User: The target is the HicB-like antitoxin domain protein of a bacterial toxin-antitoxin system: MKKQERFFYPAIFTYNGKKEIAVVFPDLGCATSGKDEADALLSARELLGCVLCGLEDDGEPIPKASHLSNIKTGKNEKSVLIDVYLPTYRMMQKTRSVNRTVTLPAWLNALASEHNINCSQLLQESLKKQFQTVLQTR

The starting binder is a nanobody: EVQLVESGGGLVQPGRSLTLSCAASGPDVYYFTMGWYRQAPGKQRELVAAILYRRIEYADSVKGRFTISRDNAKNSIYLQMNSLRPEDTALYYCAAKLYIGAPPYWGQGTQVTVSS

Predicted complex (target, then binder):
């Protein structure tokens, strides 16, 4: 494969007492949250994978990741380095999108609407690919 | 689809204050980077302020004078503009982005005119 496959980006976790942990990727201008640290970490990885896939699909340059040590944090904030192996997250993203009949994450639904996506055709094409495709790792 | 409606523009004298509002409809936008841009006649559209959770950016020309804020319950952002100057005269646009490389959703804009 010619493209970079593993990516590392700093995220900022914001703790709000007993409430949800907010997650921001400052280099990518995107956000999510989790009910606890484990949920926040898993949501952060999913978001990172989805945004990077979106940038690749749109032919947009992927912003350089900031060094973790240069991330400025305030009160109740912690910087966390998140990594993804992008091919795995591409497959996970496609599978989750195809297997859901009505619900998409809000950010993904907004993106699909923005690009005037024909969801019926996309679902059919994705399913045909999955049935015809032998999993190819690495 | 996200729809953005700006309000609060008008004619004001230099040194005065004005508050712009932007209401979003459609999907909730609290995961979006929300922002204000402005375009003066004959100039390119420029960033004024942006907000994502606690992270706020300002253009250098407005730091200390303008304050962006967000009210998630109203799905709205605001721009408090203090100590207005004639060079702040522009059409002010609200924008929403899912991530840094995504195409923005734009409002139609609200005019701010600062003159004696």
């Amino acid at each position: 494969m010619k493209k970079q496959e593993r990516f590392f980006y700093p995220a900022i976790f914001t703790y709000n007492g007993k409430k949800e942990i907010a997650v921001v990727f400052p280099d990518l201008g995107c956000a999510t949250s989790g009910k606890d640290e484990a949920d926040a970490l898993l949501s952060a990885r999913e978001l990172l994978g989805c945004v990077l896939c979106g940038l690749e699909d749109d032919g947009e340059p992927i912003p350089k990741a900031s060094h973790l040590s240069n991330i400025k944090t305030g009160k109740n904030e912690k910087s966390v380095l998140i990594d993804v192996y992008l091919p795995t997250y591409r497959m996970m993203q496609k599978t989750r999108s195809v297997n859901r009949t009505v619900t998409l994450p809000a950010w993904l639904n907004a993106l699909a609407s923005e690009h005037n996506i024909n969801c019926s055709q996309l679902l059919q094409e994705s399913l045909k690919k999955q049935f015809q495709t032998v999993l190819q790792t690495r | 689809e996200v729809q953005l409606v700006e309000s609060g523009g008008g004619l004001v004298q230099p040194g005065r204050s004005l508050t712009l509002s932007c209401a979003a409809s459609g999907p909730d936008v609290y995961y979006f980077t929300m922002g204000w841009y402005r375009q003066a006649p004959g100039k390119q559209r420029e960033l004024v302020a942006a907000i994502l959770y606690r992270r706020i950016e300002y253009a250098d020309s407005v730091k200390g004078r303008f304050t962006i804020s967000r009210d998630n319950a109203k799905n709205s952002i605001y721009l408090q503009m203090n100590s207005l100057r004639p060079e702040d005269t522009a059409l002010y646009y609200c924008a929403a982005k899912l991530y840094i490389g995504a195409p923005p959703y734009w409002g139609q804009g609200t005019q701010v005119t600062v003159s004696s």

Where does it sit?

Reply: All structures here are computed, and every verdict on binding comes from a prediction of the interface, not a measurement. Numbering runs sequentially along each chain, without an antibody scheme.

The nanobody covers several target strands, an adjoining loop and a helix. Its CDR1 residues Tyr31 and Thr33 meet the target stretch from Gly29 to Thr32. In CDR2, Leu52 through Arg55 lie against the strands, around target Ile12, Thr14, Ala22 and Val24. In CDR3, Tyr99 reaches the helix and Ile100 the loop.

User: Binder Tyr99 rests against target Val51 and Leu55. What does Y99N do?

Reply: It is expected to reduce affinity greatly, and the variant cannot be placed on the target with confidence. Short, polar asparagine probably cannot cover these hydrophobic helix residues as the ring does.

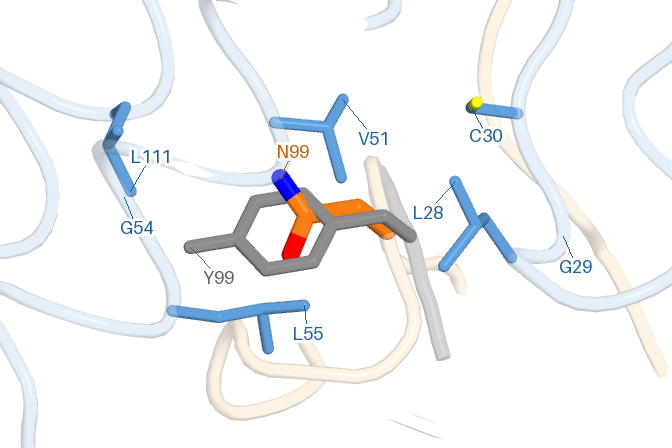
Y99N laid onto the earlier pose near target Val51 and Leu55, with the old side chain gray, the new one orange and target residues blue. Here and below, any dashes link polar atoms that lie close in one sampled model; some don't hold up in repeat predictions, and the text doesn't count them.

User: Binder Arg55 lies against target Ile12. How does R55E fare?

Reply: This variant is a far poorer predicted binder than the start, with no reliable pose. The edit shortens the side chain and reverses its charge, and either change may be unwelcome here.

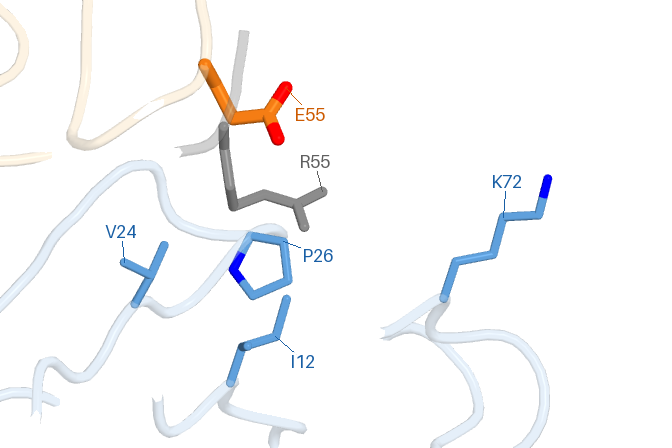
R55E with target Ile12, Val24, Pro26 and Lys72.

User: What about Y30F? Binder Tyr30, in CDR1, has no consistent contact with the target.

Reply: The modelled interface improves, making this the best design so far. Phe30 settles against target Ala22, Thr32 and Ser33, perhaps because a ring without a hydroxyl is easier to bury.

CDR2 also adjusts. Binder Tyr53 trades its contact with target Ala31 and its hydrogen bond to the Thr32 backbone for packing on Thr14 and a hydrogen bond to Asn16. Binder Arg54 loses its bond to the target Lys75 backbone.

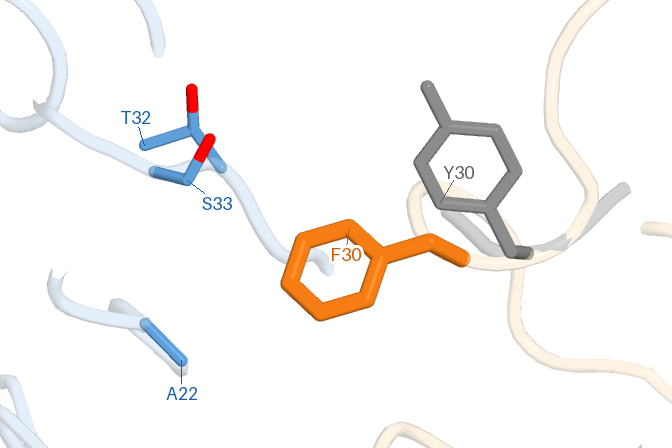
Y30F with target Ala22, Thr32 and Ser33.

User: With Phe30 carried forward and touching target Ala22, Thr32 and Ser33, what follows from F30N?

Reply: Predicted affinity falls. Asn30 only grazes target Ala31, and the pose shifts, with binder Arg54 now against target Thr14. A small amide seems a poor substitute for the ring's broad nonpolar face.

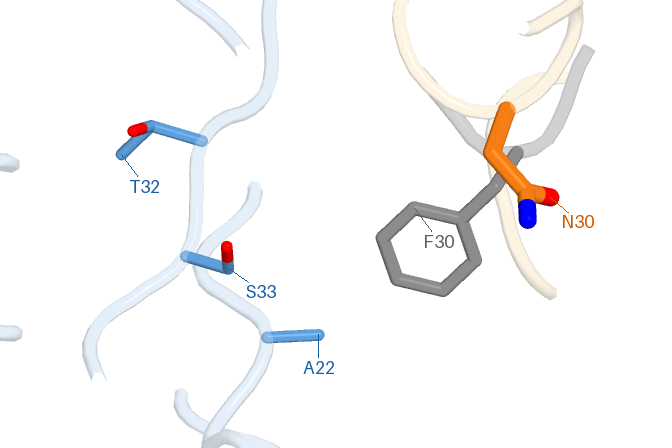
F30N beside target Ala22, Thr32 and Ser33.

User: And F30V, which replaces the ring on that same patch with valine?

Reply: The modelled interface deteriorates sharply. Val30 finds no lasting contact, although binder Tyr31 gains packing on target Ala31 and Ser33. Hydrophobic character alone appears insufficient, and the position probably needs phenylalanine's reach too.

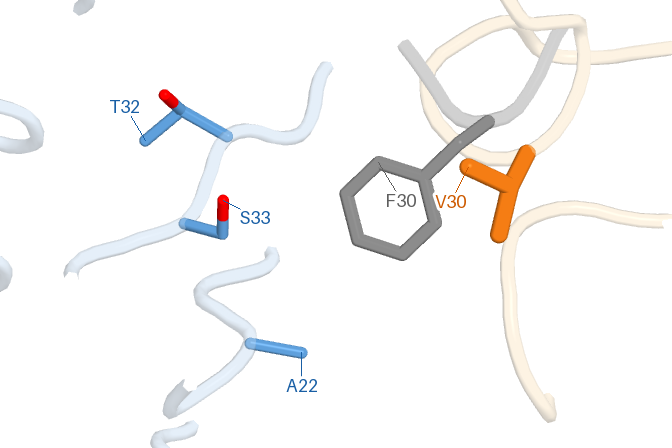
F30V with target Ala22, Thr32 and Ser33.

User: Next door, binder Tyr31 leans on target Thr32. What happens with Y31V?

Reply: A large loss of affinity is expected, and no dependable pose emerges. The flat ring may cover the strand in a way that a short, branched side chain cannot.

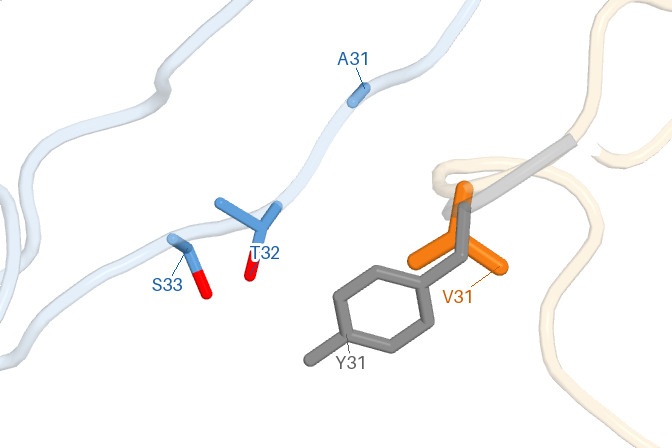
Y31V with target Ala31, Thr32 and Ser33.

User: Binder Ile100 touches target Leu28, and their backbones share a hydrogen bond. How does I100L compare?

Reply: It is a much poorer predicted binder than the best design so far, and its placement is uncertain. The two side chains are equal in size, so shape is the likely issue. Isoleucine branches next to the backbone, which may suit both the local conformation and the packing.

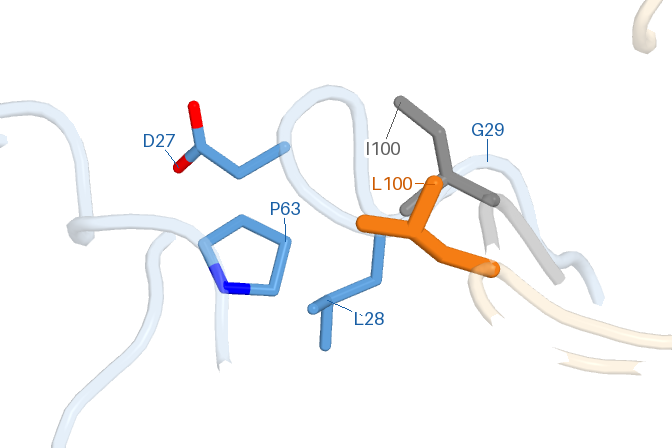
I100L laid onto the earlier pose, with target Asp27, Leu28, Gly29 and Pro63.

User: Binder Tyr53 contacts target Thr14, Ala22 and Val24 and hydrogen-bonds to Asn16. What does Y53H do?

Reply: It is expected to enhance affinity, and it joins Y30F in the best design so far. His53 keeps those packing partners and hydrogen-bonds to target Thr14 instead. Binder Arg54 regains its bond to the target Lys75 backbone, and binder Ile100 reaches target Pro63. A smaller ring that can still form hydrogen bonds may let the neighboring residues seat more comfortably.

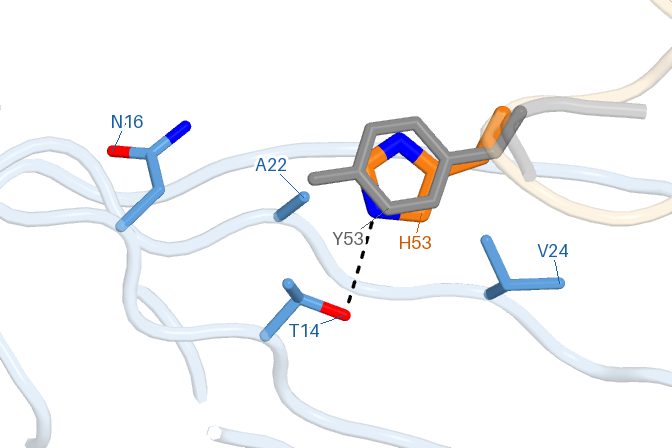
Y53H with target Thr14, Asn16, Ala22 and Val24.

User: In that design, binder Tyr99 still sits on target Val51 and Leu55. What about Y99S?

Reply: The modelled interface deteriorates badly, leaving no trustworthy pose. Serine retains a hydroxyl but has no ring, which suggests that a hydroxyl alone cannot do tyrosine's job on the helix.

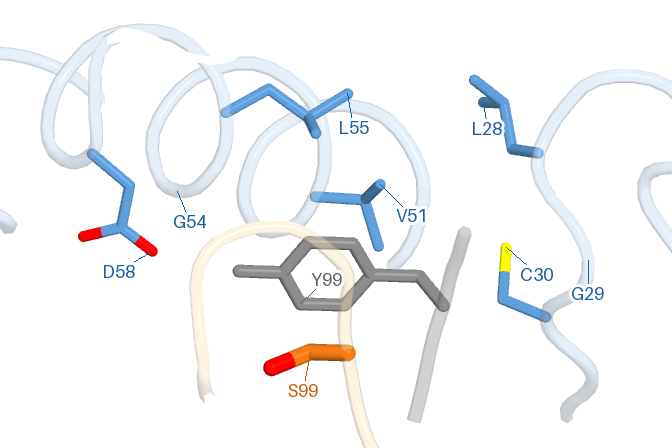
Y99S laid onto the earlier pose, near target Val51, Leu55 and Asp58.

User: And Y99W, at the same contact with target Val51 and Leu55?

Reply: The variant is a far poorer predicted binder. Trp99 still touches both residues, so the contacts do not explain the drop. The bulkier double ring may fit less well, or the tyrosine hydroxyl may be missed.

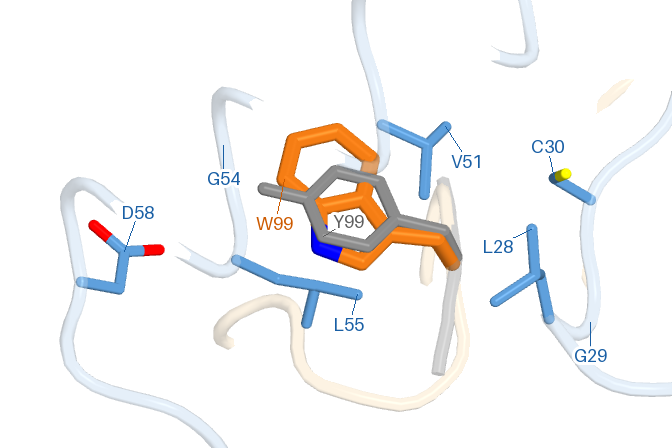
Y99W near target Val51, Gly54, Leu55 and Asp58.

User: Binder Pro27, in CDR1, makes no regular contact with the target. What comes of P27L?

Reply: This is a better predicted binder, so the best design so far now carries P27L/Y30F/Y53H. Leu27 has no stable target contact either. Elsewhere, binder Phe30 picks up packing on target Ser33 again, while binder His53 gains target Ala31 and loses both its packing and its hydrogen bond with Thr14. The contacts give no clear explanation, though removing proline's backbone constraint may let CDR1 settle differently.

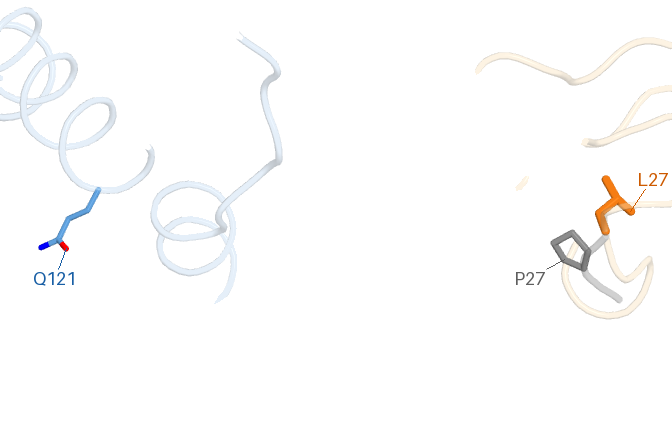
P27L with target Gln121.

User: How does Y99G fare on this background, where binder Tyr99 again meets target Val51 and Leu55?

Reply: It is expected to reduce affinity steeply, and the nanobody has no convincing placement. Glycine removes the side chain and may loosen CDR3. Together with asparagine, serine and tryptophan, it points to a site suited to tyrosine's particular size and shape.

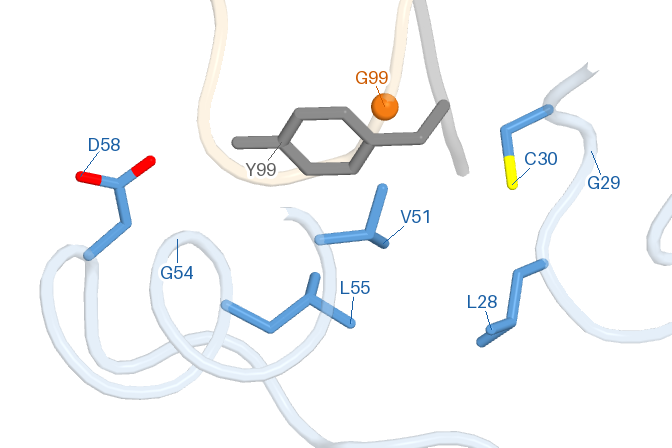
Y99G laid onto the earlier pose, near target Val51, Gly54 and Leu55.

User: Binder Ile100 now touches target Pro63 as well as Leu28, with the backbone bond intact. What does I100L do here?

Reply: The modelled interface deteriorates. Leu100 keeps the backbone hydrogen bond and the packing with target Leu28, but loses Pro63. Leucine falls short on both backgrounds, which supports the idea that the position of the branch matters.

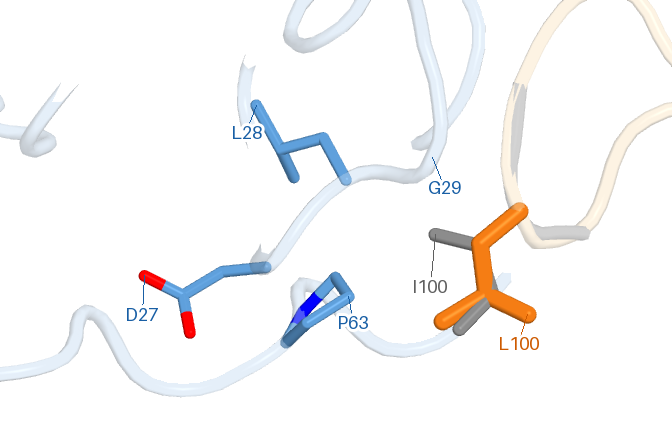
I100L beside target Leu28 and Pro63.

User: Binder Arg54 hydrogen-bonds to the target Lys75 backbone and lies against Glu77, forming a salt bridge. What about R54W?

Reply: Predicted affinity drops a long way. Trp54 lies on target Thr14, Asn16 and Ala22 instead. Binder His53 gains target Ala22, but binder Phe30 loses target Ser33 and binder Ile100 loses target Pro63. The new packing apparently cannot repay the loss of arginine's charge pairing and hydrogen bond.

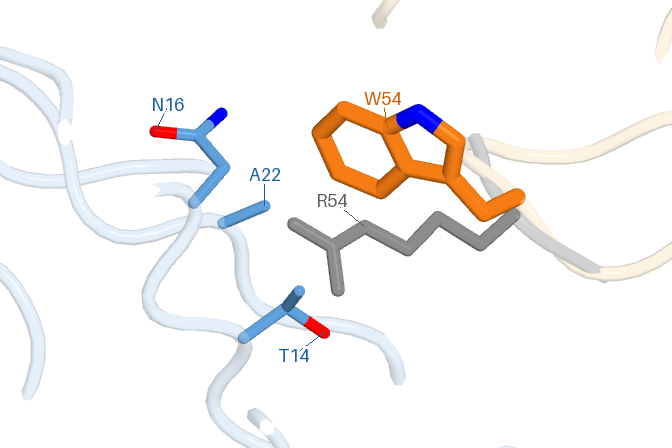
R54W with the earlier binder laid onto the new pose, near target Thr14, Asn16 and Ala22.

User: Binder Phe30 currently rests on target Ala22 and Ser33. How does F30N compare in this setting?

Reply: It gives a much poorer predicted binder. Asn30 merely brushes target Ala31, and binder His53 loses its contact with that residue. As before, the missing nonpolar ring is the likely cause.

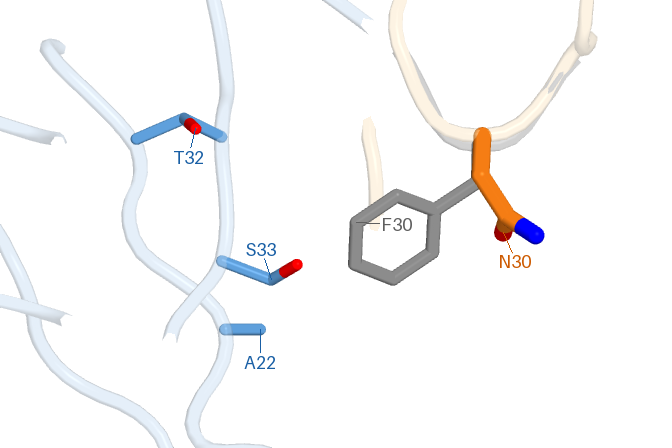
F30N near target Ala22, Thr32 and Ser33.

User: Binder Arg55 now hydrogen-bonds to the target Lys72 backbone and forms a salt bridge with Glu77. What happens with R55S?

Reply: The edit is expected to reduce affinity. Ser55 holds no persistent contact, and binder Arg54 also loses its bond to the target Lys75 backbone. Serine is uncharged and probably too short to reach, and the two arginines may help position each other.

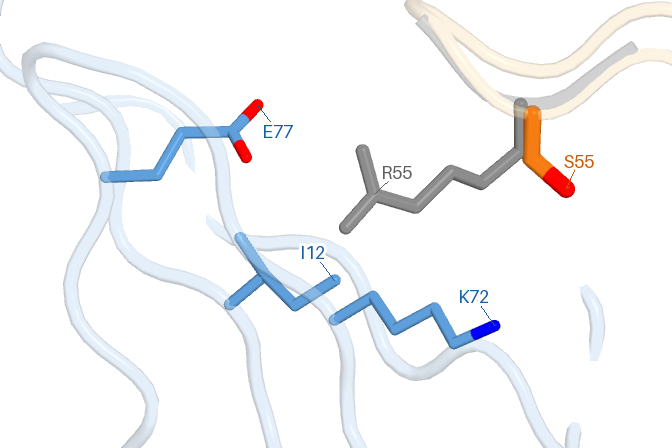
R55S with target Ile12, Lys72 and Glu77.

User: Binder His53 sits against target Val24 and Ala31. What does H53F do?

Reply: The modelled interface deteriorates severely, and no pose is well supported. Phenylalanine is larger than histidine and lacks the polar groups of both histidine and tyrosine. A compact, partly polar ring may suit this spot, although His53 shows no hydrogen bond to the target in this design, so the contacts leave the reason open.

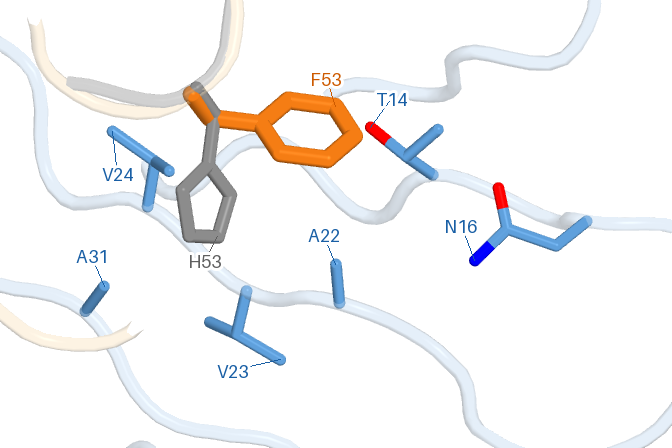
H53F laid onto the earlier pose, near target Thr14, Ala22, Val24 and Ala31.

User: And R55K, where binder Arg55 engages the target Lys72 backbone and Glu77?

Reply: The variant is a far poorer predicted binder. Lys55 keeps the positive charge but makes neither interaction, resting on target Pro26 instead. Since glutamate and serine also fall short, the site probably depends on arginine's reach and its flat guanidinium group, which can donate hydrogen bonds in several directions.

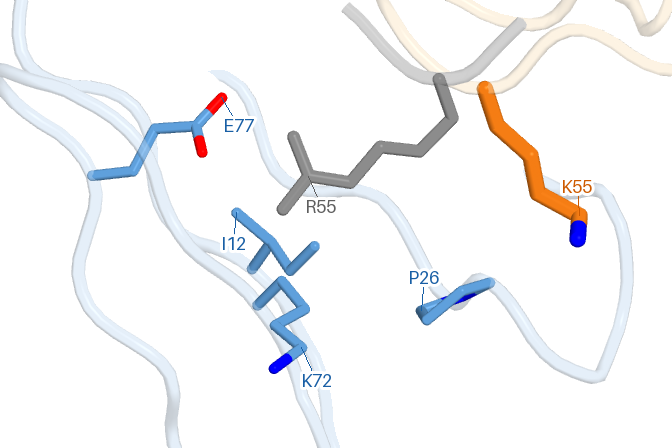
R55K with target Ile12, Pro26, Lys72 and Glu77.

User: Which design ranks highest overall?

Reply: P27L/Y30F/Y53H is a far better predicted binder than the start, with moderate confidence in its modelled interface. Its sequence is: EVQLVESGGGLVQPGRSLTLSCAASGLDVFYFTMGWYRQAPGKQRELVAAILHRRIEYADSVKGRFTISRDNAKNSIYLQMNSLRPEDTALYYCAAKLYIGAPPYWGQGTQVTVSS

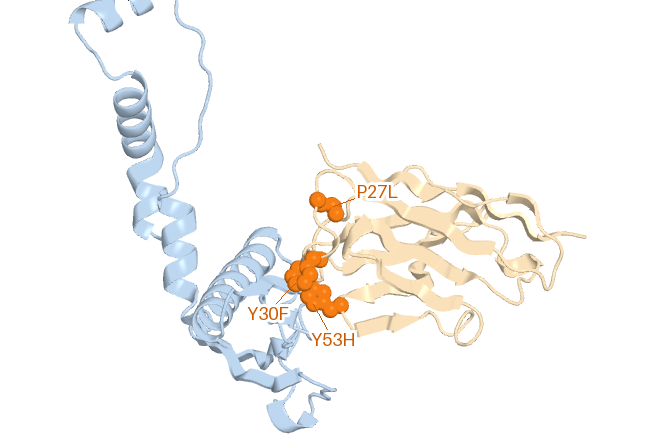
The whole final complex, with the target pale blue, the binder pale orange and the side chains changed by P27L/Y30F/Y53H as orange spheres.

User: What does this target want from a binder?

Reply: Along the target strands, the predictions favor a nonpolar phenylalanine ring at binder position 30, against target Ala22 and Ser33. They also favor tyrosine at 31, which covers target Thr32 and hydrogen-bonds to Ser33, and a compact histidine at 53, against target Val24 and Ala31. Binder Leu52 adds packing on target Val24, Gly29 and Cys30, and binder Thr33 bonds to the Gly29 backbone, though no variant tests either.

Around target Glu77, they favor arginines at binder positions 54 and 55, each combining a salt bridge with a hydrogen bond to the target backbone. In CDR3, they favor Tyr99 over target Val51 and Leu55, and Ile100 against target Leu28 and Pro63. Leucine is preferred to proline at binder position 27, probably for an indirect reason.

The predictions argue against swapping the interface rings for small side chains or replacing either arginine. They also caution against assuming that similar residues are interchangeable: phenylalanine at 53, lysine at 55, tryptophan at 99 and leucine at 100 all lower the binder's expected affinity.